The starting design was a 71-residue, three-helix minibinder directed at a TetR/AcrR family transcriptional regulator from Actinomycetes. All structures and binding effects described here came from prediction, not measurement.

Target sequence: MTAETDPPARRGRGRPRDAGADRAILEAALELFVERGVEGASMEQIAKRAGVGKLTVYRRWSSKEELLSQAIESARENLPDAPPEDFDAVPLADLVRESIPAQVDMMADPKFAGMIAQIFGSRVSHPLLMQTYWEHYVEPRRRAVHALLRRAQAEGQLDPDADLDVVIDMMVGALMYRMLQPSTPDRDEIRRYLEEVYRRSGLLPNG

Starting binder sequence: SRRERRRRRRERQFDFFLRFYRRNNGGDRRDFTDGDRHRAFLIFAVLRLLLGLFFAIFVDFWFFDLERRRR

Folding the sequences together gives this model.
Amino acid sequence: MTAETDPPARRGRGRPRDAGADRAILEAALELFVERGVEGASMEQIAKRAGVGKLTVYRRWSSKEELLSQAIESARENLPDAPPEDFDAVPLADLVRESIPAQVDMMADPKFAGMIAQIFGSRVSHPLLMQTYWEHYVEPRRRAVHALLRRAQAEGQLDPDADLDVVIDMMVGALMYRMLQPSTPDRDEIRRYLEEVYRRSGLLPNG
Amino acid sequence: SRRERRRRRRERQFDFFLRFYRRNNGGDRRDFTDGDRHRAFLIFAVLRLLLGLFFAIFVDFWFFDLERRRR
Repeated sequence: MTAETDPPARRGRGRPRDAGADRAILEAALELFVERGVEGASMEQIAKRAGVGKLTVYRRWSSKEELLSQAIESARENLPDAPPEDFDAVPLADLVRESIPAQVDMMADPKFAGMIAQIFGSRVSHPLLMQTYWEHYVEPRRRAVHALLRRAQAEGQLDPDADLDVVIDMMVGALMYRMLQPSTPDRDEIRRYLEEVYRRSGLLPNG
Repeated sequence: SRRERRRRRRERQFDFFLRFYRRNNGGDRRDFTDGDRHRAFLIFAVLRLLLGLFFAIFVDFWFFDLERRRR
């Protein structure tokens, strides 16, 4: 009774279970990174948050930086694949204006300024994490915002010769710098600041 | 699949955003039409692009954290 077939290389029995455990660990790692930065998140804390043994984590990732980089990469799956079909049918300024209340709510969250400081502070001490964050989160969004700014140029709201990378850097830099200052802005100040930044960037009309 | 998971996640995030949109645009005093929902979706797309430009991880974490707080 010899099996006549050579079965194909078997799929790992634990692949579905490994993927589920890996997802839980990656999610816990991302949560702790946002809450505490790289220095405040340990492999042991990540394992505890994920509800797994320390050995499970250590077997899969050799370092905290490797684990956090993969967590950041895997989370990028929430990016939009394409803009809505009739996105261009609505005036851009109207969409920007109506999105501001939600932006204010998010920026008023106490964790927002802390997260900025922790990500910004990782540039020197953890360059792989910053590179991963930039490549997977920032660059795709910069490209998408380029399209919005080109539309603002076409509508006469932004200088057609403007360097759009510099416009983006000015927008981000202003908001980051304001949130890192010692005085905490209230909701009205956040709203006014966002409005001014967007007016200067051609995303809201002057006046 | 990977594409299917992304679609489901975006749908959940939009549903949470829709509650914010209703509260910030005069509450529940009038019927919320299909046109209102579509406009909210366009605004959600702009929100994710602009605020995500600044701190994409925070936007994703913020929606995820709101989901947990509801329990």

The binder's second helix laid nonpolar side chains along the target, from P84 and F87 to V172 and L175. Its third helix met the target around L30, V34 and F112, while its arginine-rich first helix made scattered contacts. Each candidate carried swaps made on the template, the best binder so far.

The first candidate changed R to N at position 6, which had grazed target E77, and A to G at loop position 56, which had touched Y133, Y137 and R141. It was predicted to bind better and became the template. N6 hydrogen-bonded to the backbone of target E77, while G56 kept only faint contact. The new bond or a more flexible loop may have helped.

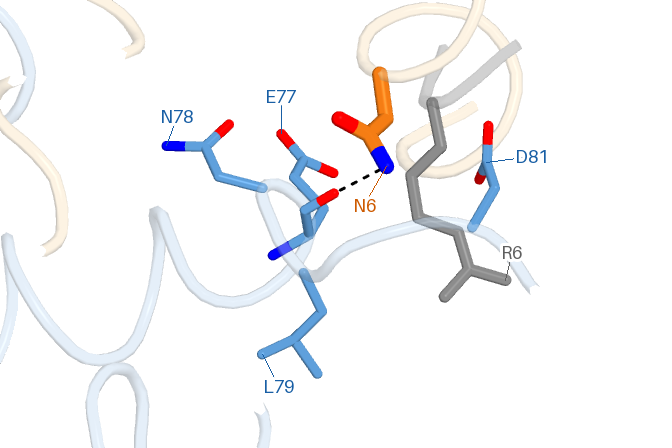
R to N at position 6 near target E77 and N78, with the old side chain gray, the new one orange and target residues blue. In every panel, a dashed line is a polar contact in that particular model; the text goes by what most predictions agree on, which may be fewer bonds.

Next came L to F at position 47 and L to M at position 51, both in helix 2, where the leucines had covered target A102, Q103 and M106. The computed effect on binding was positive, and both swaps were kept. F47 extended to target M106, M51 retained its predecessor's partners, and binder W62 hydrogen-bonded to target D109. The pair probably filled this patch more completely.

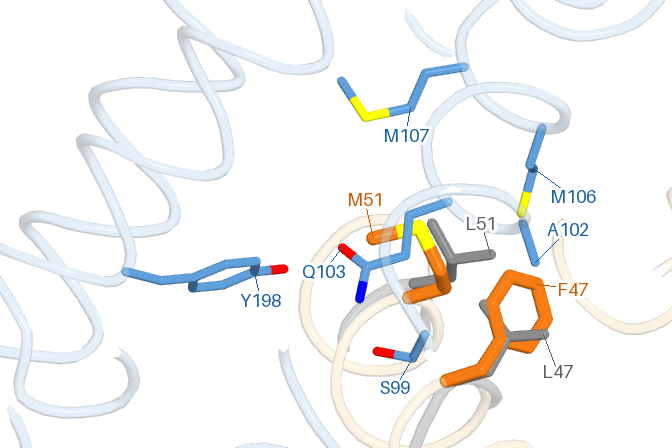
L to F at position 47 and L to M at position 51, beside target A102, Q103 and M106.

Another candidate changed R to N at position 3, which had no lasting partner, and R to Q at position 68, near the like charge of target K111. The predicted verdict was unchanged binding, so the template stood. Neither amide found a partner, and any relief from repulsion brought no net benefit.

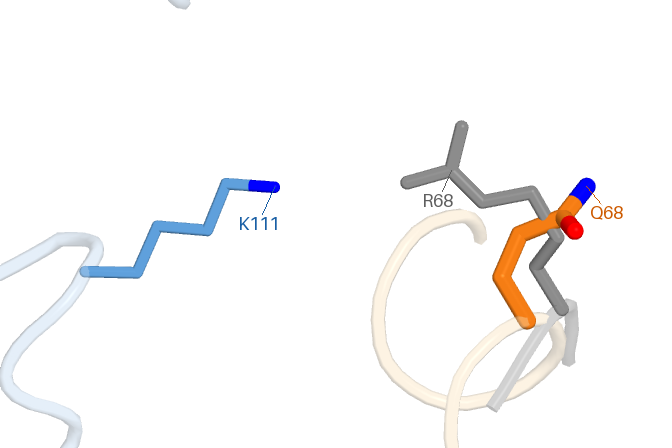
R to Q at position 68, near target K111.

In helix 2, L to W at position 49, against target A144, V145 and L148, accompanied F to A at position 55, against M106, M107 and I116. Binding was expected to match the template's. W49 reached target P83 and F87 but left V145, and A55 touched only F112. Gains and losses may have cancelled.

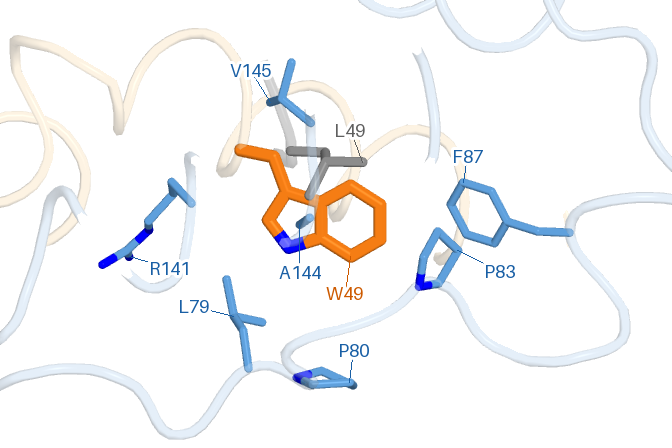
L to W at position 49, among target P83, F87, A144 and V145.

The next swaps were L to F at position 42, nestled among target P84, F87, V90 and L95, and I to R at position 57, against L30 and Y137. With these, predicted affinity fell. F42 added target D86, while R57 left L30 and formed a salt bridge with E77. The extra bulk or the charge in a nonpolar site could have been responsible.

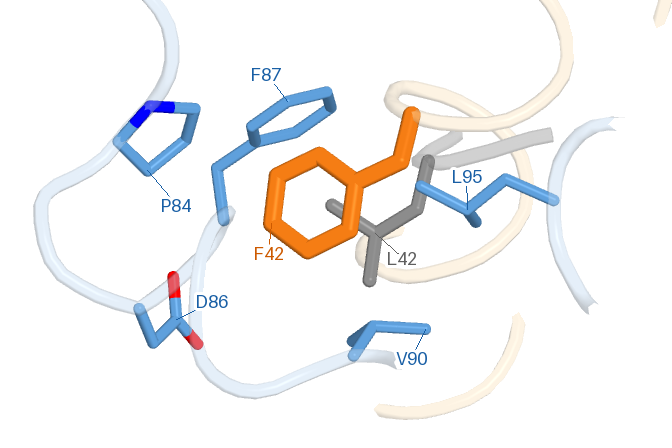
L to F at position 42, among target P84, D86, F87, V90 and L95.

One candidate combined Y to K at position 21, F to L at position 41 and I to M at position 43. The tyrosine had hydrogen-bonded to target E98, the phenylalanine had touched P84, and the isoleucine had met L95, E98 and S99. The modelled outlook was negative. L41 still met target P84, but K21 had no partner and M43 kept only E98, suggesting a looser hold on that target helix.

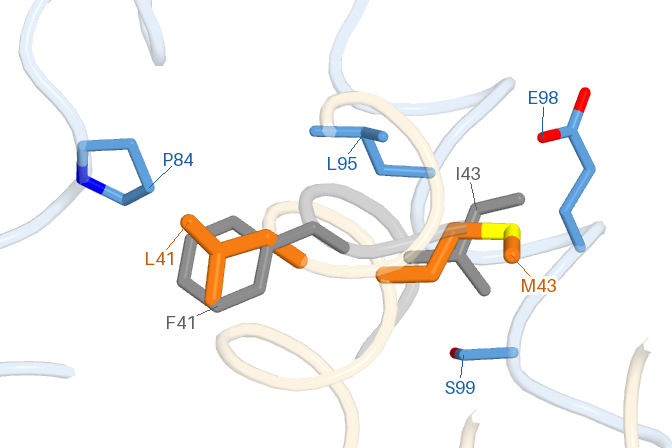
I to M at position 43 and F to L at position 41, near target P84, L95 and E98.

R to V at position 39, salt-bridged to target E98, was then paired with I to R at position 57, against L30 and Y137. This candidate was a worse predicted binder than the template. V39 lost the bridge, although R57 kept both partners and hydrogen-bonded to target Y137. Two setbacks cast suspicion on arginine at 57, but neither isolated it.

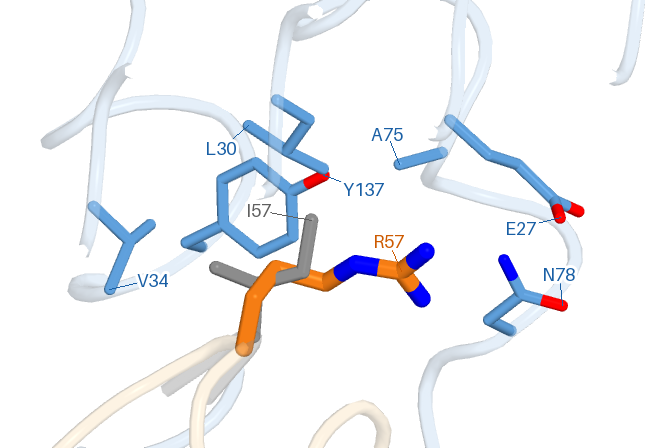
I to R at position 57, near target L30, A75, N78 and Y137.

The following candidate made R to Y at position 2 and R to M at position 3, both largely free of the target, with F to R at position 61, against target L30 and V34. The computed effect was neutral. Y2 and M3 found no partners, while R61 touched target V34, E35 and F112, near the like charge of K111. This site appeared to tolerate a long, charged side chain.

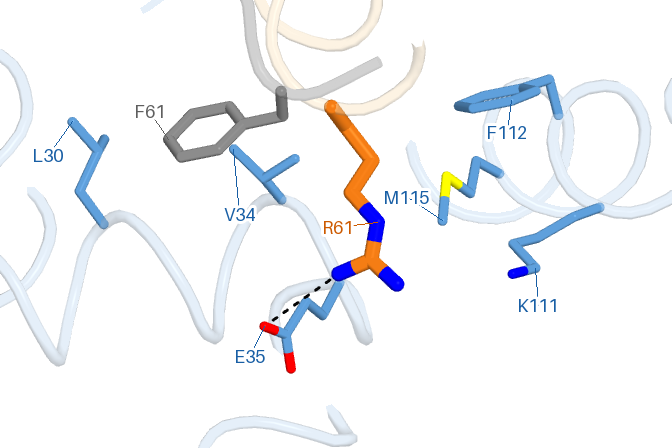
F to R at position 61, near target V34, E35, K111 and F112.

Then came N to L at position 6, beside target N78, F to L at position 17, on A102, and L to F at position 49, on A144, V145 and L148. The predicted verdict was reduced binding. L6 touched target E77, L17 lost contact, and F49 left V145 for P80 and P83. Lost packing in either helix could explain the decline.

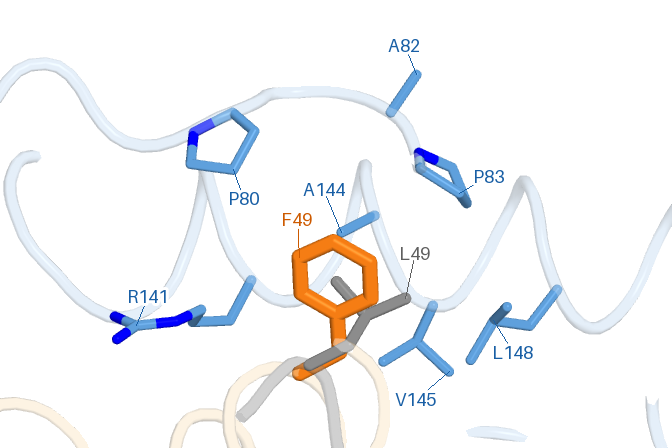
L to F at position 49, near target P80, P83, A144 and L148.

Another set comprised I to V at position 43, on target L95, E98 and S99, A to I at position 45, previously without a partner, and D to E at position 65, salt-bridged to K111 but near the like charge of D109. Binding was expected to be stronger, and this candidate became the template. V43 kept the same partners, E65 only brushed target K111, and I45 gained P84 and F87. That added nonpolar contact was a plausible cause, though it was not tested alone.

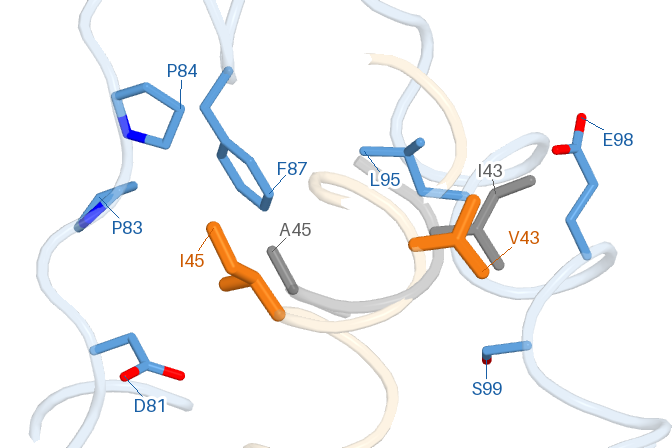
I to V at position 43 and A to I at position 45, near target P84, F87, L95 and E98.

N to K at position 24, against target P101, came with F to A at position 54, against M171, V172, L175 and Y198. Predicted affinity held steady, leaving the template in place. K24 stayed on target P101, while A54 kept only L175. Binder L50 and F55 gained contacts that may have compensated for the missing ring.

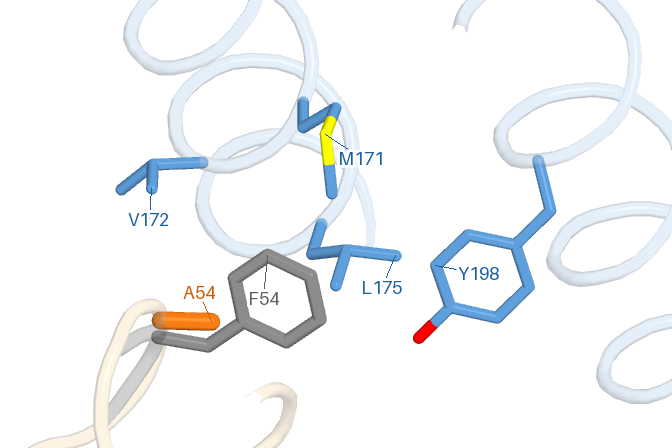
F to A at position 54, beside target M171, V172, L175 and Y198.

The next candidate had R to Y at position 5, near target R23, R to A at position 9, hydrogen-bonded to N78, and I to L at position 45, on P84 and F87. The modelled outlook was neutral. Y5 and A9 had no partners, and L45 only skimmed target D81 and P84. Removing a repulsion may have offset these losses, or the contact at 45 mattered less than it had seemed.

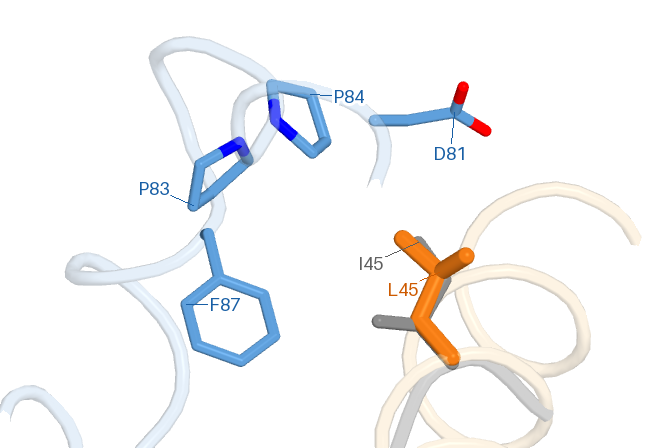
I to L at position 45, near target D81, P84 and F87.

In helix 2, R to Q at position 48, salt-bridged to target D81 and close to R141, joined M to L at position 51, on Q103 and M106. The result was a poorer predicted binder. Q48 lost the bridge, L51 kept methionine's partners, and binder L49 slipped off target R141 and V145. The contacts did not reveal which swap was responsible.

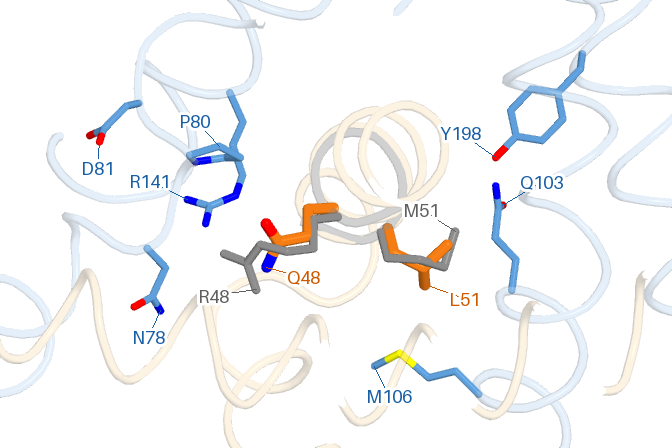
M to L at position 51 and R to Q at position 48, near target D81, Q103, M106 and R141.

R to M at position 5, near target R23, and R to Q at position 9, bonded to N78, accompanied L to Q at position 50, against Y198. The computed effect was negative. M5 had no partner, Q9 grazed target N78, and Q50 remained on Y198. Since both arginines had been replaced before without net harm, the likeliest liability was a polar amide at 50 in nonpolar surroundings.

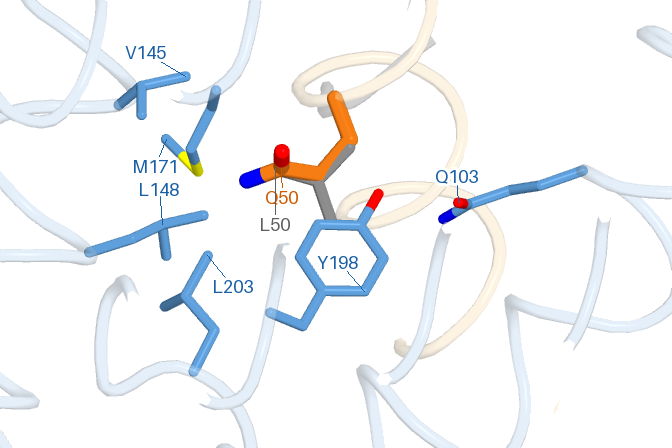
L to Q at position 50, among target V145, L148, Y198 and L203.

A further candidate made R to K at position 39, bridged to target E98, L to F at position 49, on R141, A144, V145 and L148, and F to P at position 58, among F33, V34, F112, M115 and I119. The predicted verdict was reduced binding. K39 preserved the bridge, F49 again left target V145, and P58 retained only M115. Proline probably emptied that pocket and may have distorted helix 3.

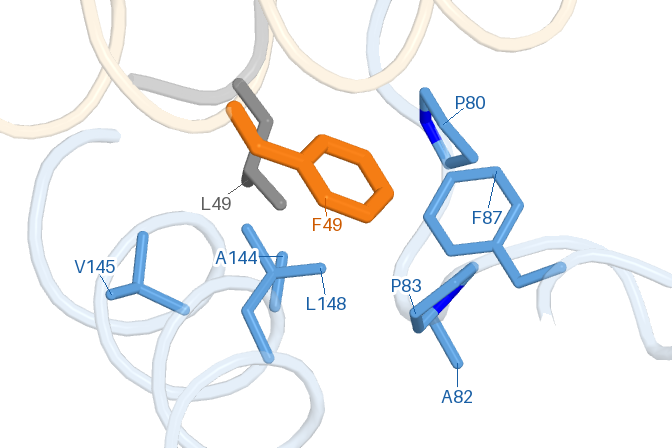
L to F at position 49, near target P80, A82, P83, A144 and L148.

Next were R to S at position 48, bridged to target D81, F to Y at position 58, in the pocket around F112, and F to R at position 64, brushing E35. Binding was expected to be on par with the template's. S48 lost contact and R64 stayed marginal, while Y58 kept most of the pocket and hydrogen-bonded to the backbone of target M115. The bridge at 48 thus appeared dispensable, pointing tentatively to position 51 in the earlier decline.

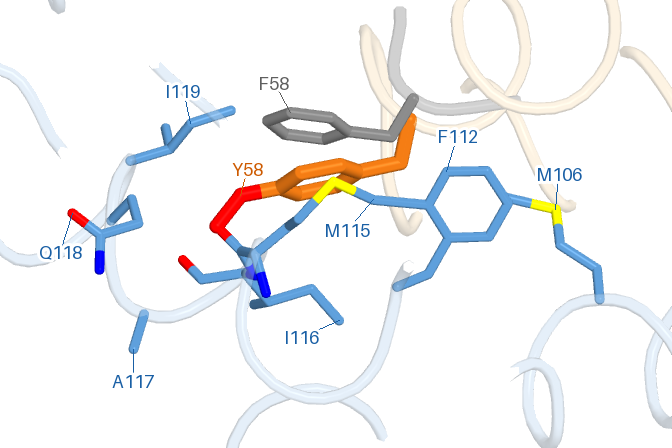
F to Y at position 58, beside target F112, M115, I116 and I119.

Helix 2 then received H to Y at position 38, hydrogen-bonded to target D86, V to I at position 43, on L95, E98 and S99, and V to F at position 46, on F87, L95 and V96. Predicted affinity dropped. Y38 and I43 kept the same partners, but F46 traded target F87 for L148, and binder L42 lost P84. The larger side chains may have crowded this stretch.

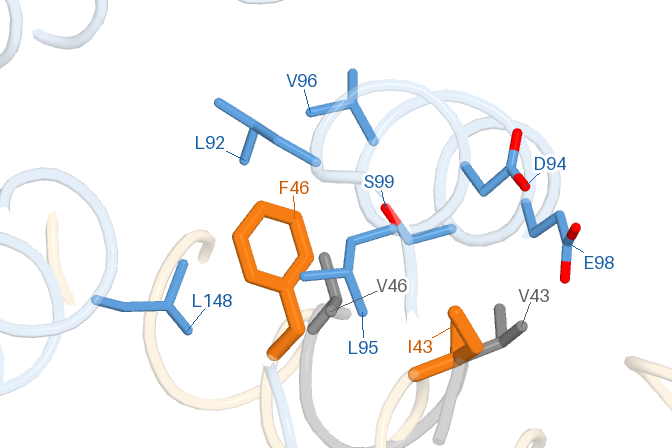
V to F at position 46 and V to I at position 43, near target L95, V96, E98 and L148.

The best design overall was therefore the template carrying N6, V43, I45, F47, M51, G56 and E65. It was predicted to bind far better than the starting design, with a confidently modelled interface.

Final binder sequence: SRRERNRRRRERQFDFFLRFYRRNNGGDRRDFTDGDRHRAFLVFIVFRLLMGLFFGIFVDFWFFELERRRR

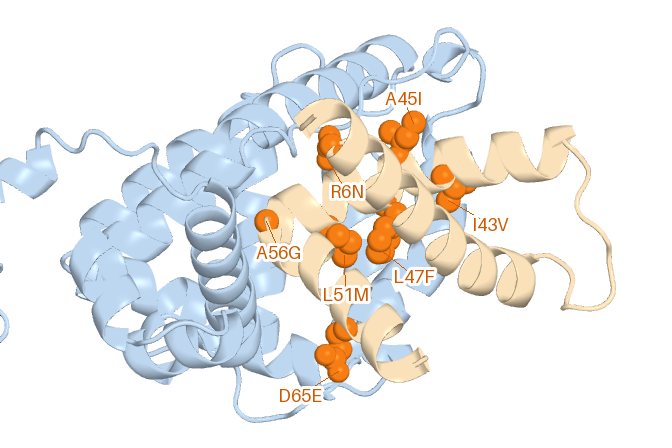
The final complex, with the target pale blue, the binder pale orange and side chains differing from the start as orange spheres.

For this target, the predictions favored a closely fitted nonpolar face on binder helix 2, although grouped swaps left individual contributions uncertain. That meant modest aliphatic residues at 42, 43, 45 and 46 against the target's P84 to S99 stretch, F47 and M51 against target Q103 and M106, and leucines at 49, 50 and 53 against its R141 to L148 helix and neighbors. Beyond glycine at 56, they favored isoleucine at 57 and an aromatic ring at 58 facing target F112 and M115. Binder N6, Y21 and R39 supplied polar contacts at the margins.

The predictions discouraged phenylalanine at 42, 46 or 49, glutamine at 50, arginine at 57 and proline at 58. The terminal arginines tested could be replaced without net change, as could the rings at 54, 55 and 61 alongside other swaps.